Side-chain changes in an antibody Fv modelled against a START-like domain

The site considered here, on a START-like domain-containing protein from Candidatus Karelsulcia muelleri, posed a problem of mixed chemistry. Its helical and strand surfaces placed acidic side chains, which are costly to bury without polar partners, close to methionine and aromatic side chains, which generally prefer nonpolar cover. All structures and binding outcomes described below were computed, and none was measured.

Target sequence: MREKINFEFRMNSSIKILYNYISAPANMTEWFADNVIYLSNRYIFTWNGYEETCFLIKKKTDKYVRYRWEQDIDNLYYFELFLEKEKFTKNIYLIITDFAKKNEIEESKMWWENKIKILRKLLRL

Starting Fv: VH: QVQLVQSGAEVKKPGSSVKVSCKASGGTDNKQGFHWVRQAPGQGLEWIGRIGLLLGIANYNQKFKGRATITADKSTSTAYMELSSLRSEDTAVYYCARIGRPNYGLLAYWGQGTLVTVSS VL: QIQLTQSPSSLSASVGDRVTITCSASSSVFLLYWYQQKPGKAPKAWIYYNKFLESGVPSRFSGSGSGTDYTLTISSLQPEDFATYYCQQDEKLPYTFGGGTKVEIK

Backbone model:
Amino acid sequence: MREKINFEFRMNSSIKILYNYISAPANMTEWFADNVIYLSNRYIFTWNGYEETCFLIKKKTDKYVRYRWEQDIDNLYYFELFLEKEKFTKNIYLIITDFAKKNEIEESKMWWENKIKILRKLLRL
Amino acid sequence: QVQLVQSGAEVKKPGSSVKVSCKASGGTDNKQGFHWVRQAPGQGLEWIGRIGLLLGIANYNQKFKGRATITADKSTSTAYMELSSLRSEDTAVYYCARIGRPNYGLLAYWGQGTLVTVSS
Amino acid sequence: QIQLTQSPSSLSASVGDRVTITCSASSSVFLLYWYQQKPGKAPKAWIYYNKFLESGVPSRFSGSGSGTDYTLTISSLQPEDFATYYCQQDEKLPYTFGGGTKVEIK
């Protein structure tokens, strides 16, 4: 049984730029996966020769995208990348929602931290 | 349980080519690609390249400068690695391998290895 | 490409000894993997993400490190631990392996 988890990352970039990087295949290929193909409402992500299909469940332009792995089509698990502008500071955050087994939460966090490290480097943050 | 079964040992002359096959069985998952790694006698491990079964995209170690060609047949879950213009230093055991987890470059499943000997 | 340098290249130790193997990267890597290989056999995945043991790996094995410096430790060496151990990186293509550390039991 997987638990809902959240990771919050401060991003010194614009909402418009960040939204392209969480939603567009060409931009996601630069940080999220080795290759990303979008076809017929499906994302095909490739990591190290492993290919995985991901469905786009929900989106709101300049706000968030929610994805579901093919293996989770019959359950409620998803991952979501959500852009938030803090009211007072105007700092922009990328908030990641994911699901992991209790004993795999540290592993999941390390995975996302690595991907965000790559994204920050690309955006010179 | 996933098993990777490779073609048998080969003896080749310098300048010729070799094609090693690797068949996955015990699972029909088309998401997993194949990697090729070699090991010369008494030496360490060297990554040659990889291919995905679904998209057919291959990546190569530049050391092989276009001598290596990796292909796959999705319908039979079989990958092939061809190495051309063979030299004596290409004598090695050639392994196929697969990723066990999509997020990690860990090669979790290995074939039994195929010895390729290059001699005149 | 990223070069991995293992140390020592070989060692001999007694059953019960603590054994430490190092792997140094030519540039920073985030995640490092370890393999065990016995003579005449294919390598076996052993440690992933620096410190997590593959299924069936005895708890006497541990991994640690970050950046450029990583270690594999066997807390109490057993006869079945005779093997060569390789580190591997996936930070940058091509994947590279360390030169290996051969562990021999006295």

Binder residues are labelled VH or VL, and numbering is sequential along each chain rather than by an antibody scheme.

(1) Valine was put in place of VL Leu31, a CDR-L1 residue that only grazed target Met110. The model suggested that this change hindered recognition of the target, and the starting design was retained. The variant could not be placed on the target with confidence, so its contacts were unknown. A shorter side chain may have fallen short of a helix that leucine only just reached.

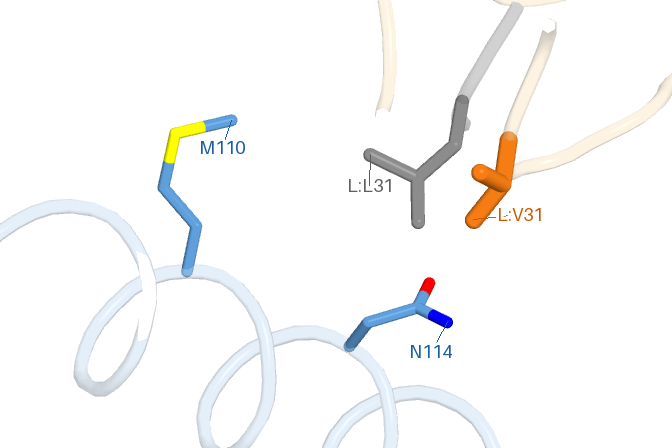
Valine in place of VL Leu31 is shown with target Met110 and Asn114, with the old side chain in gray, the new one in orange and target residues in blue. Here and below, any dashes link polar atoms that lie close in one sampled model; only those that persist from model to model count as bonds in the text.

(2) Phenylalanine was put in place of the same VL Leu31, at the edge of target Met110. With this change included, the binder was predicted to outbind the starting design by a wide margin, and it became the best design so far. The ring lay against target Met110 and Asn114. Elsewhere, VH Pro102 gained contact with target Trp47, VH Asn103 lost its hydrogen bond to target Trp111, and VH Tyr104 lost its hydrogen bond and packing with target Glu107. Fuller coverage of the helix probably outweighed those losses, since aromatic rings pair well with methionine.

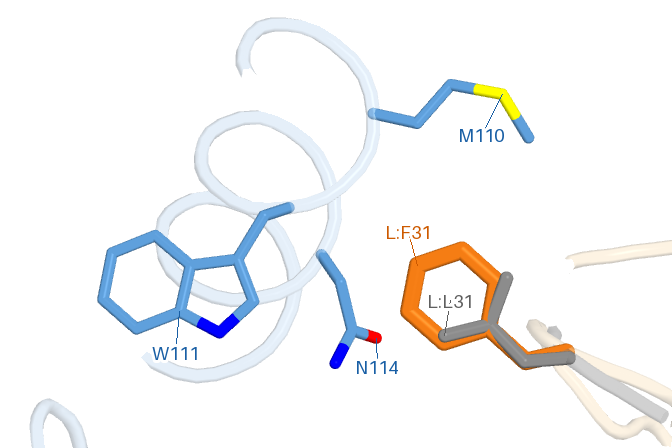
Phenylalanine in place of VL Leu31 is shown with target Met110, Trp111 and Asn114.

(3) Tyrosine was tried in place of VH Asn103, which rested against target Trp111 from CDR-H3. The binder bearing it was predicted to underperform the best design so far and was set aside. Tyrosine reached target Trp47, Trp69 and Trp111 and made a backbone hydrogen bond to target Asn48. VH Arg50 also gained a hydrogen bond to that asparagine, and VH Tyr104 met target Trp111. However, VH Arg101 lost a salt bridge to target Glu107, and VH Pro102 left target Trp47. The bulky ring may have cost its neighbours more than it contributed.

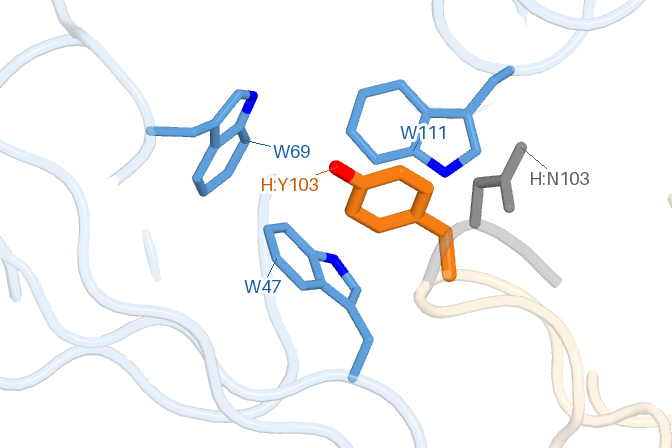
Tyrosine in place of VH Asn103 is shown with target Trp47, Trp69 and Trp111.

(4) Aspartate was put in place of VH Tyr104, a CDR-H3 residue then in marginal contact with target Asn48. Under this change, the computed affinity hardly moved, and tyrosine was kept. The aspartate residue made a backbone hydrogen bond to target Asn48. The similar result with such different side chains suggested that neither contributed much here.

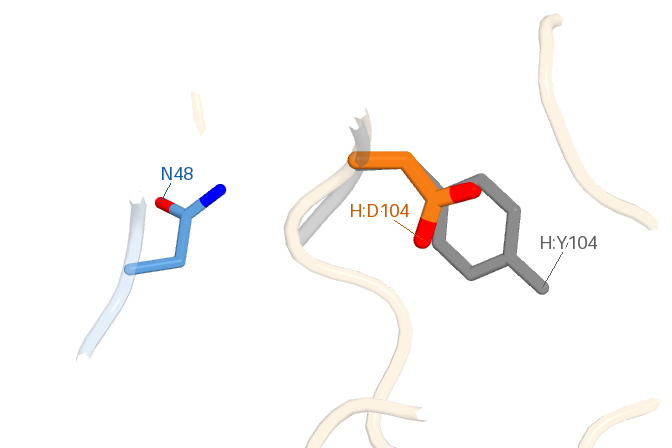
Aspartate in place of VH Tyr104 is shown with target Asn48.

(5) Glycine was tried in place of VL Tyr49, a CDR-L2 residue lying across target Glu107, Met110 and Trp111. The prediction flagged this variant as probably looser than the best design so far, and it was dropped. Glycine kept only a faint contact with target Met110, although VH Tyr104 gained a hydrogen bond to the backbone of target Glu107. Removing the ring presumably left this part of the helix poorly covered.

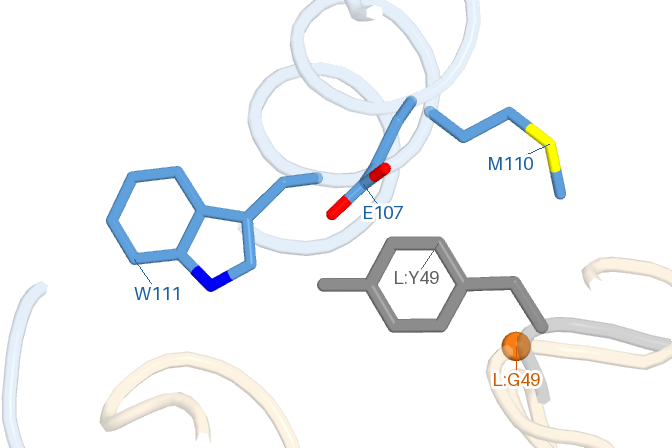
Glycine in place of VL Tyr49 is shown with target Glu107, Met110 and Trp111.

(6) Tyrosine was put in place of VL Lys51, which formed a salt bridge from CDR-L2 to target Glu106. Once this change was made, the binder was expected to hold the target more loosely, so lysine stayed. Tyrosine hydrogen-bonded to target Glu106 and leaned on target Met110. These neutral contacts apparently did not make up for the lost charge pair.

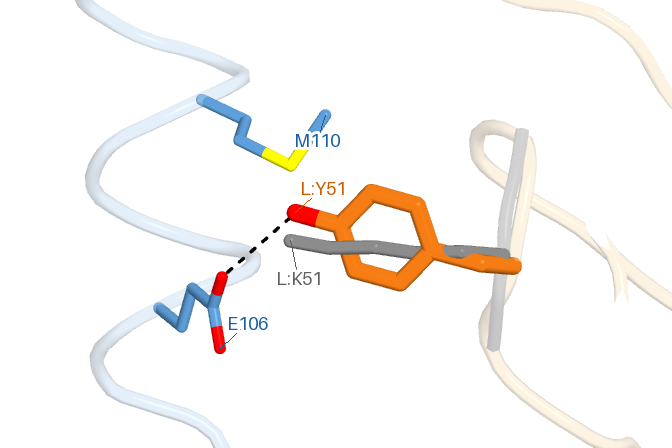
Tyrosine in place of VL Lys51 is shown with target Glu106 and Met110.

(7) Valine was tried in place of VL Tyr48, a framework residue that lay against target Glu107 and hydrogen-bonded to it. The model suggested that the change severely hindered recognition, and it was not carried forward. No reliable arrangement of the complex emerged. Valine lacks both the reach and the hydroxyl of tyrosine, and either loss could have deprived the glutamate of support.

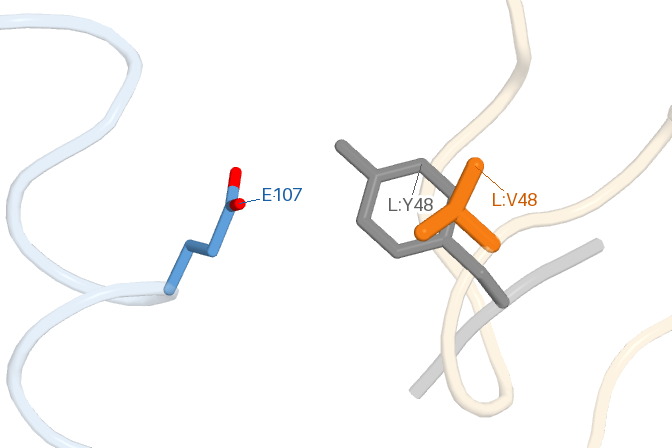
Valine in place of VL Tyr48 is shown with target Glu107.

(8) Lysine was put in place of VL Tyr49, whose ring covered target Glu107, Met110 and Trp111. As long as lysine was included, the binder was predicted to fall far below the best design so far, and tyrosine was retained. The modelled complex was too uncertain for contacts to be assigned. Together with the glycine result, this suggested that the position depended on a broad aromatic surface, which a positive charge could not replace even near a glutamate.

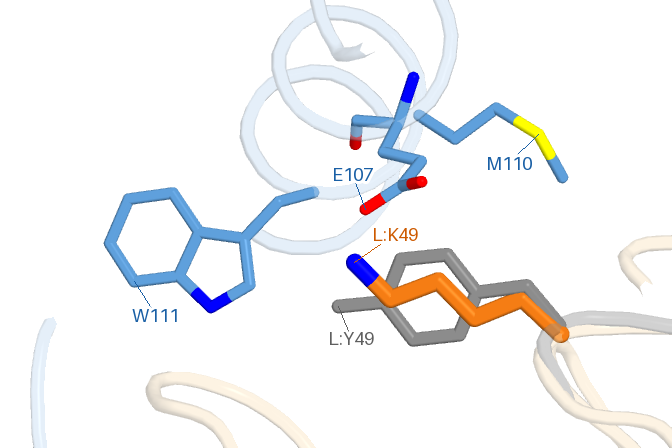
Lysine in place of VL Tyr49 is shown with target Glu107, Met110 and Trp111, with the variant superimposed on the earlier design's pose.

(9) Glutamine was tried in place of VH Gly33, whose backbone in CDR-H1 hydrogen-bonded to that of target Gly49. In the prediction, the binder bearing glutamine performed much like the best design so far, and glycine was kept. Contacts with target Gly49 and Tyr50 replaced the hydrogen bond, and the gain and loss may have roughly cancelled.

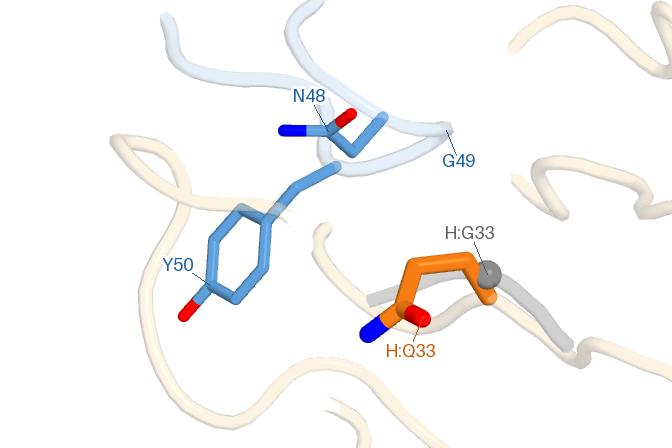
Glutamine in place of VH Gly33 is shown with target Asn48, Gly49 and Tyr50.

(10) Threonine was put in place of VH Asn103, the CDR-H3 residue resting on target Trp111. Under this change, the predicted affinity moved upward, and the variant became the best design so far. Threonine touched the same tryptophan, so the contacts alone did not explain the gain. A compact, less polar side chain may have suited the indole ring without disturbing the loop as tyrosine appeared to.

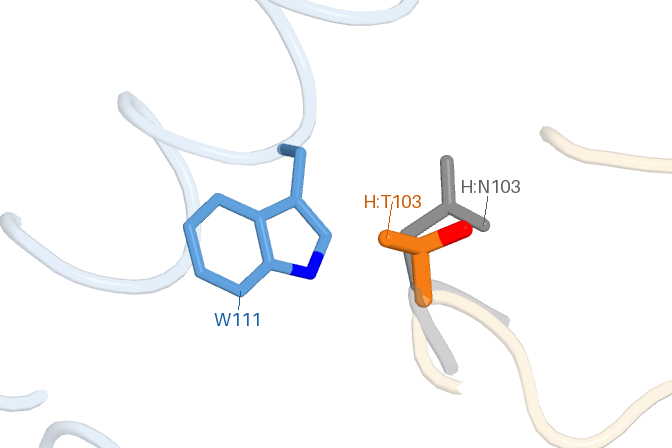
Threonine in place of VH Asn103 is shown with target Trp111.

(11) Lysine was tried in place of VL Phe52, a CDR-L2 residue in contact with target Glu106, Glu107 and Met110. Once lysine was introduced, the modelled binder bound more loosely, and phenylalanine stayed. Lysine remained against both glutamates and formed a salt bridge to target Glu106, but no longer met target Met110. Covering the methionine was probably worth more than another charge beside a glutamate already paired with VL Lys51.

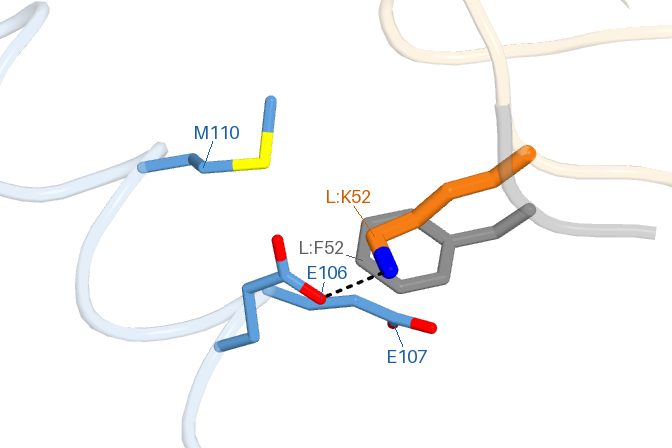
Lysine in place of VL Phe52 is shown with target Glu106, Glu107 and Met110.

(12) Leucine was put back in place of VL Phe31, which lay against target Met110 and Asn114. The model flagged this variant as probably looser than the best design so far, and phenylalanine was retained. Leucine still met target Asn114 but gave up the packing with target Met110. This agreed with the earlier trials at this position, where the computed preference rose from valine to leucine to phenylalanine, plausibly with increasing reach.

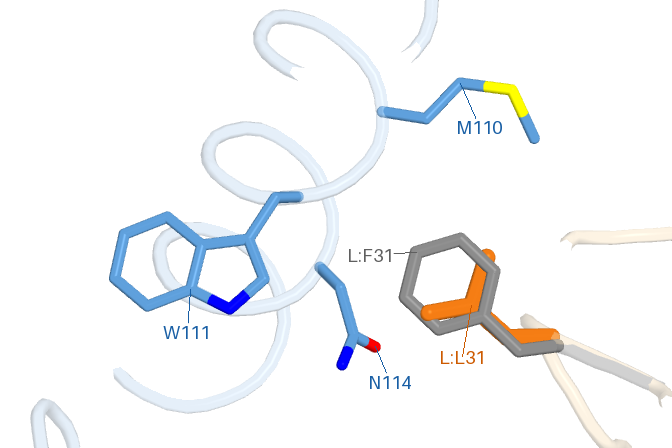
Leucine in place of VL Phe31 is shown with target Met110, Trp111 and Asn114.

(13) Alanine was tried in place of VH Gln32, a CDR-H1 residue set against target Tyr50. With alanine included, the binder was expected to outbind the best design so far, and the change was carried forward. Alanine preserved the contact with target Tyr50, while VH Pro102 gained one with target Glu52. The smaller side chain may have let the loops settle closer to the strand, or avoided the cost of confining a flexible amide.

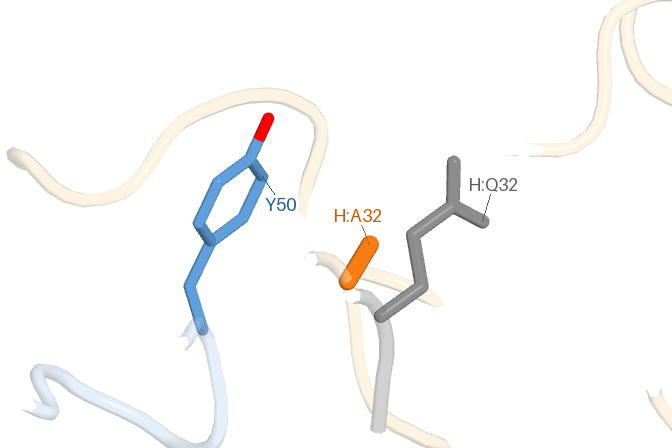
Alanine in place of VH Gln32 is shown with target Tyr50.

(14) Tyrosine was put in place of VL Phe30, a CDR-L1 residue touching target Glu113, Asn114 and Lys117. The model suggested that this change left recognition about the same, and phenylalanine was kept. Tyrosine stayed against target Asn114 and Lys117 but not Glu113. The ring common to both residues probably supplied the useful contact, with little added by the hydroxyl.

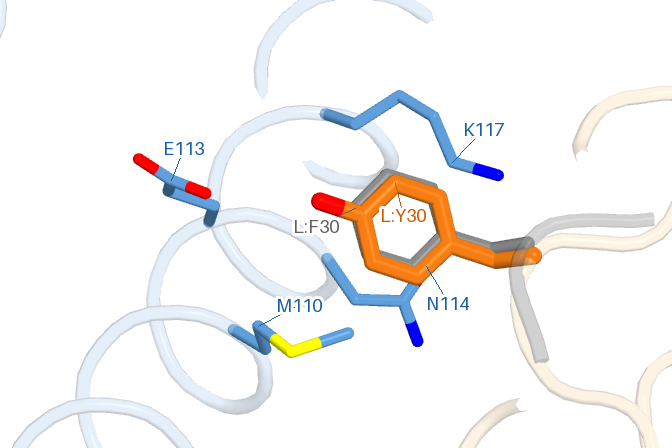
Tyrosine in place of VL Phe30 is shown with target Met110, Glu113, Asn114 and Lys117.

The best design overall carried phenylalanine in place of VL Leu31, threonine in place of VH Asn103 and alanine in place of VH Gln32. It was predicted to bind far better than the starting design, and its interface was modelled with confidence.

Final Fv: VH: QVQLVQSGAEVKKPGSSVKVSCKASGGTDNKAGFHWVRQAPGQGLEWIGRIGLLLGIANYNQKFKGRATITADKSTSTAYMELSSLRSEDTAVYYCARIGRPTYGLLAYWGQGTLVTVSS VL: QIQLTQSPSSLSASVGDRVTITCSASSSVFFLYWYQQKPGKAPKAWIYYNKFLESGVPSRFSGSGSGTDYTLTISSLQPEDFATYYCQQDEKLPYTFGGGTKVEIK

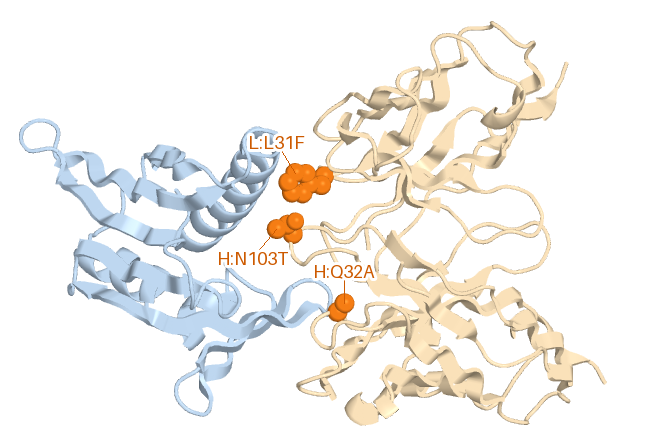
The whole final complex is shown with the target in pale blue, the binder in pale orange and the side chains that differ from the start as orange spheres.

On the target helix, the predictions favored aromatic cover around Met110, supplied by VL Phe31, VL Tyr49 and VL Phe52. They also favored specific partners for the neighbouring acids, namely the positive charge of VL Lys51 for target Glu106 and the hydrogen-bonding ring of VL Tyr48 for target Glu107. In the heavy chain, compact residues were preferred, with VH Ala32 against target Tyr50 and VH Thr103 against target Trp111. The modelled interface also included backbone hydrogen bonds from CDR-H1 and CDR-H2 to target Glu51, and salt bridges from VH Lys31, Arg50 and Arg101 to target Glu52, Asp34 and Glu107, respectively, although the binder residues involved were not varied. VH Gly33, VH Tyr104 and VL Phe30 each tolerated the one replacement tried. The predictions disfavored shrinking the rings at VL positions 31, 48 and 49, putting lysine at VL positions 49 or 52, exchanging the charge of VL Lys51 for tyrosine, and placing a bulky ring at VH position 103.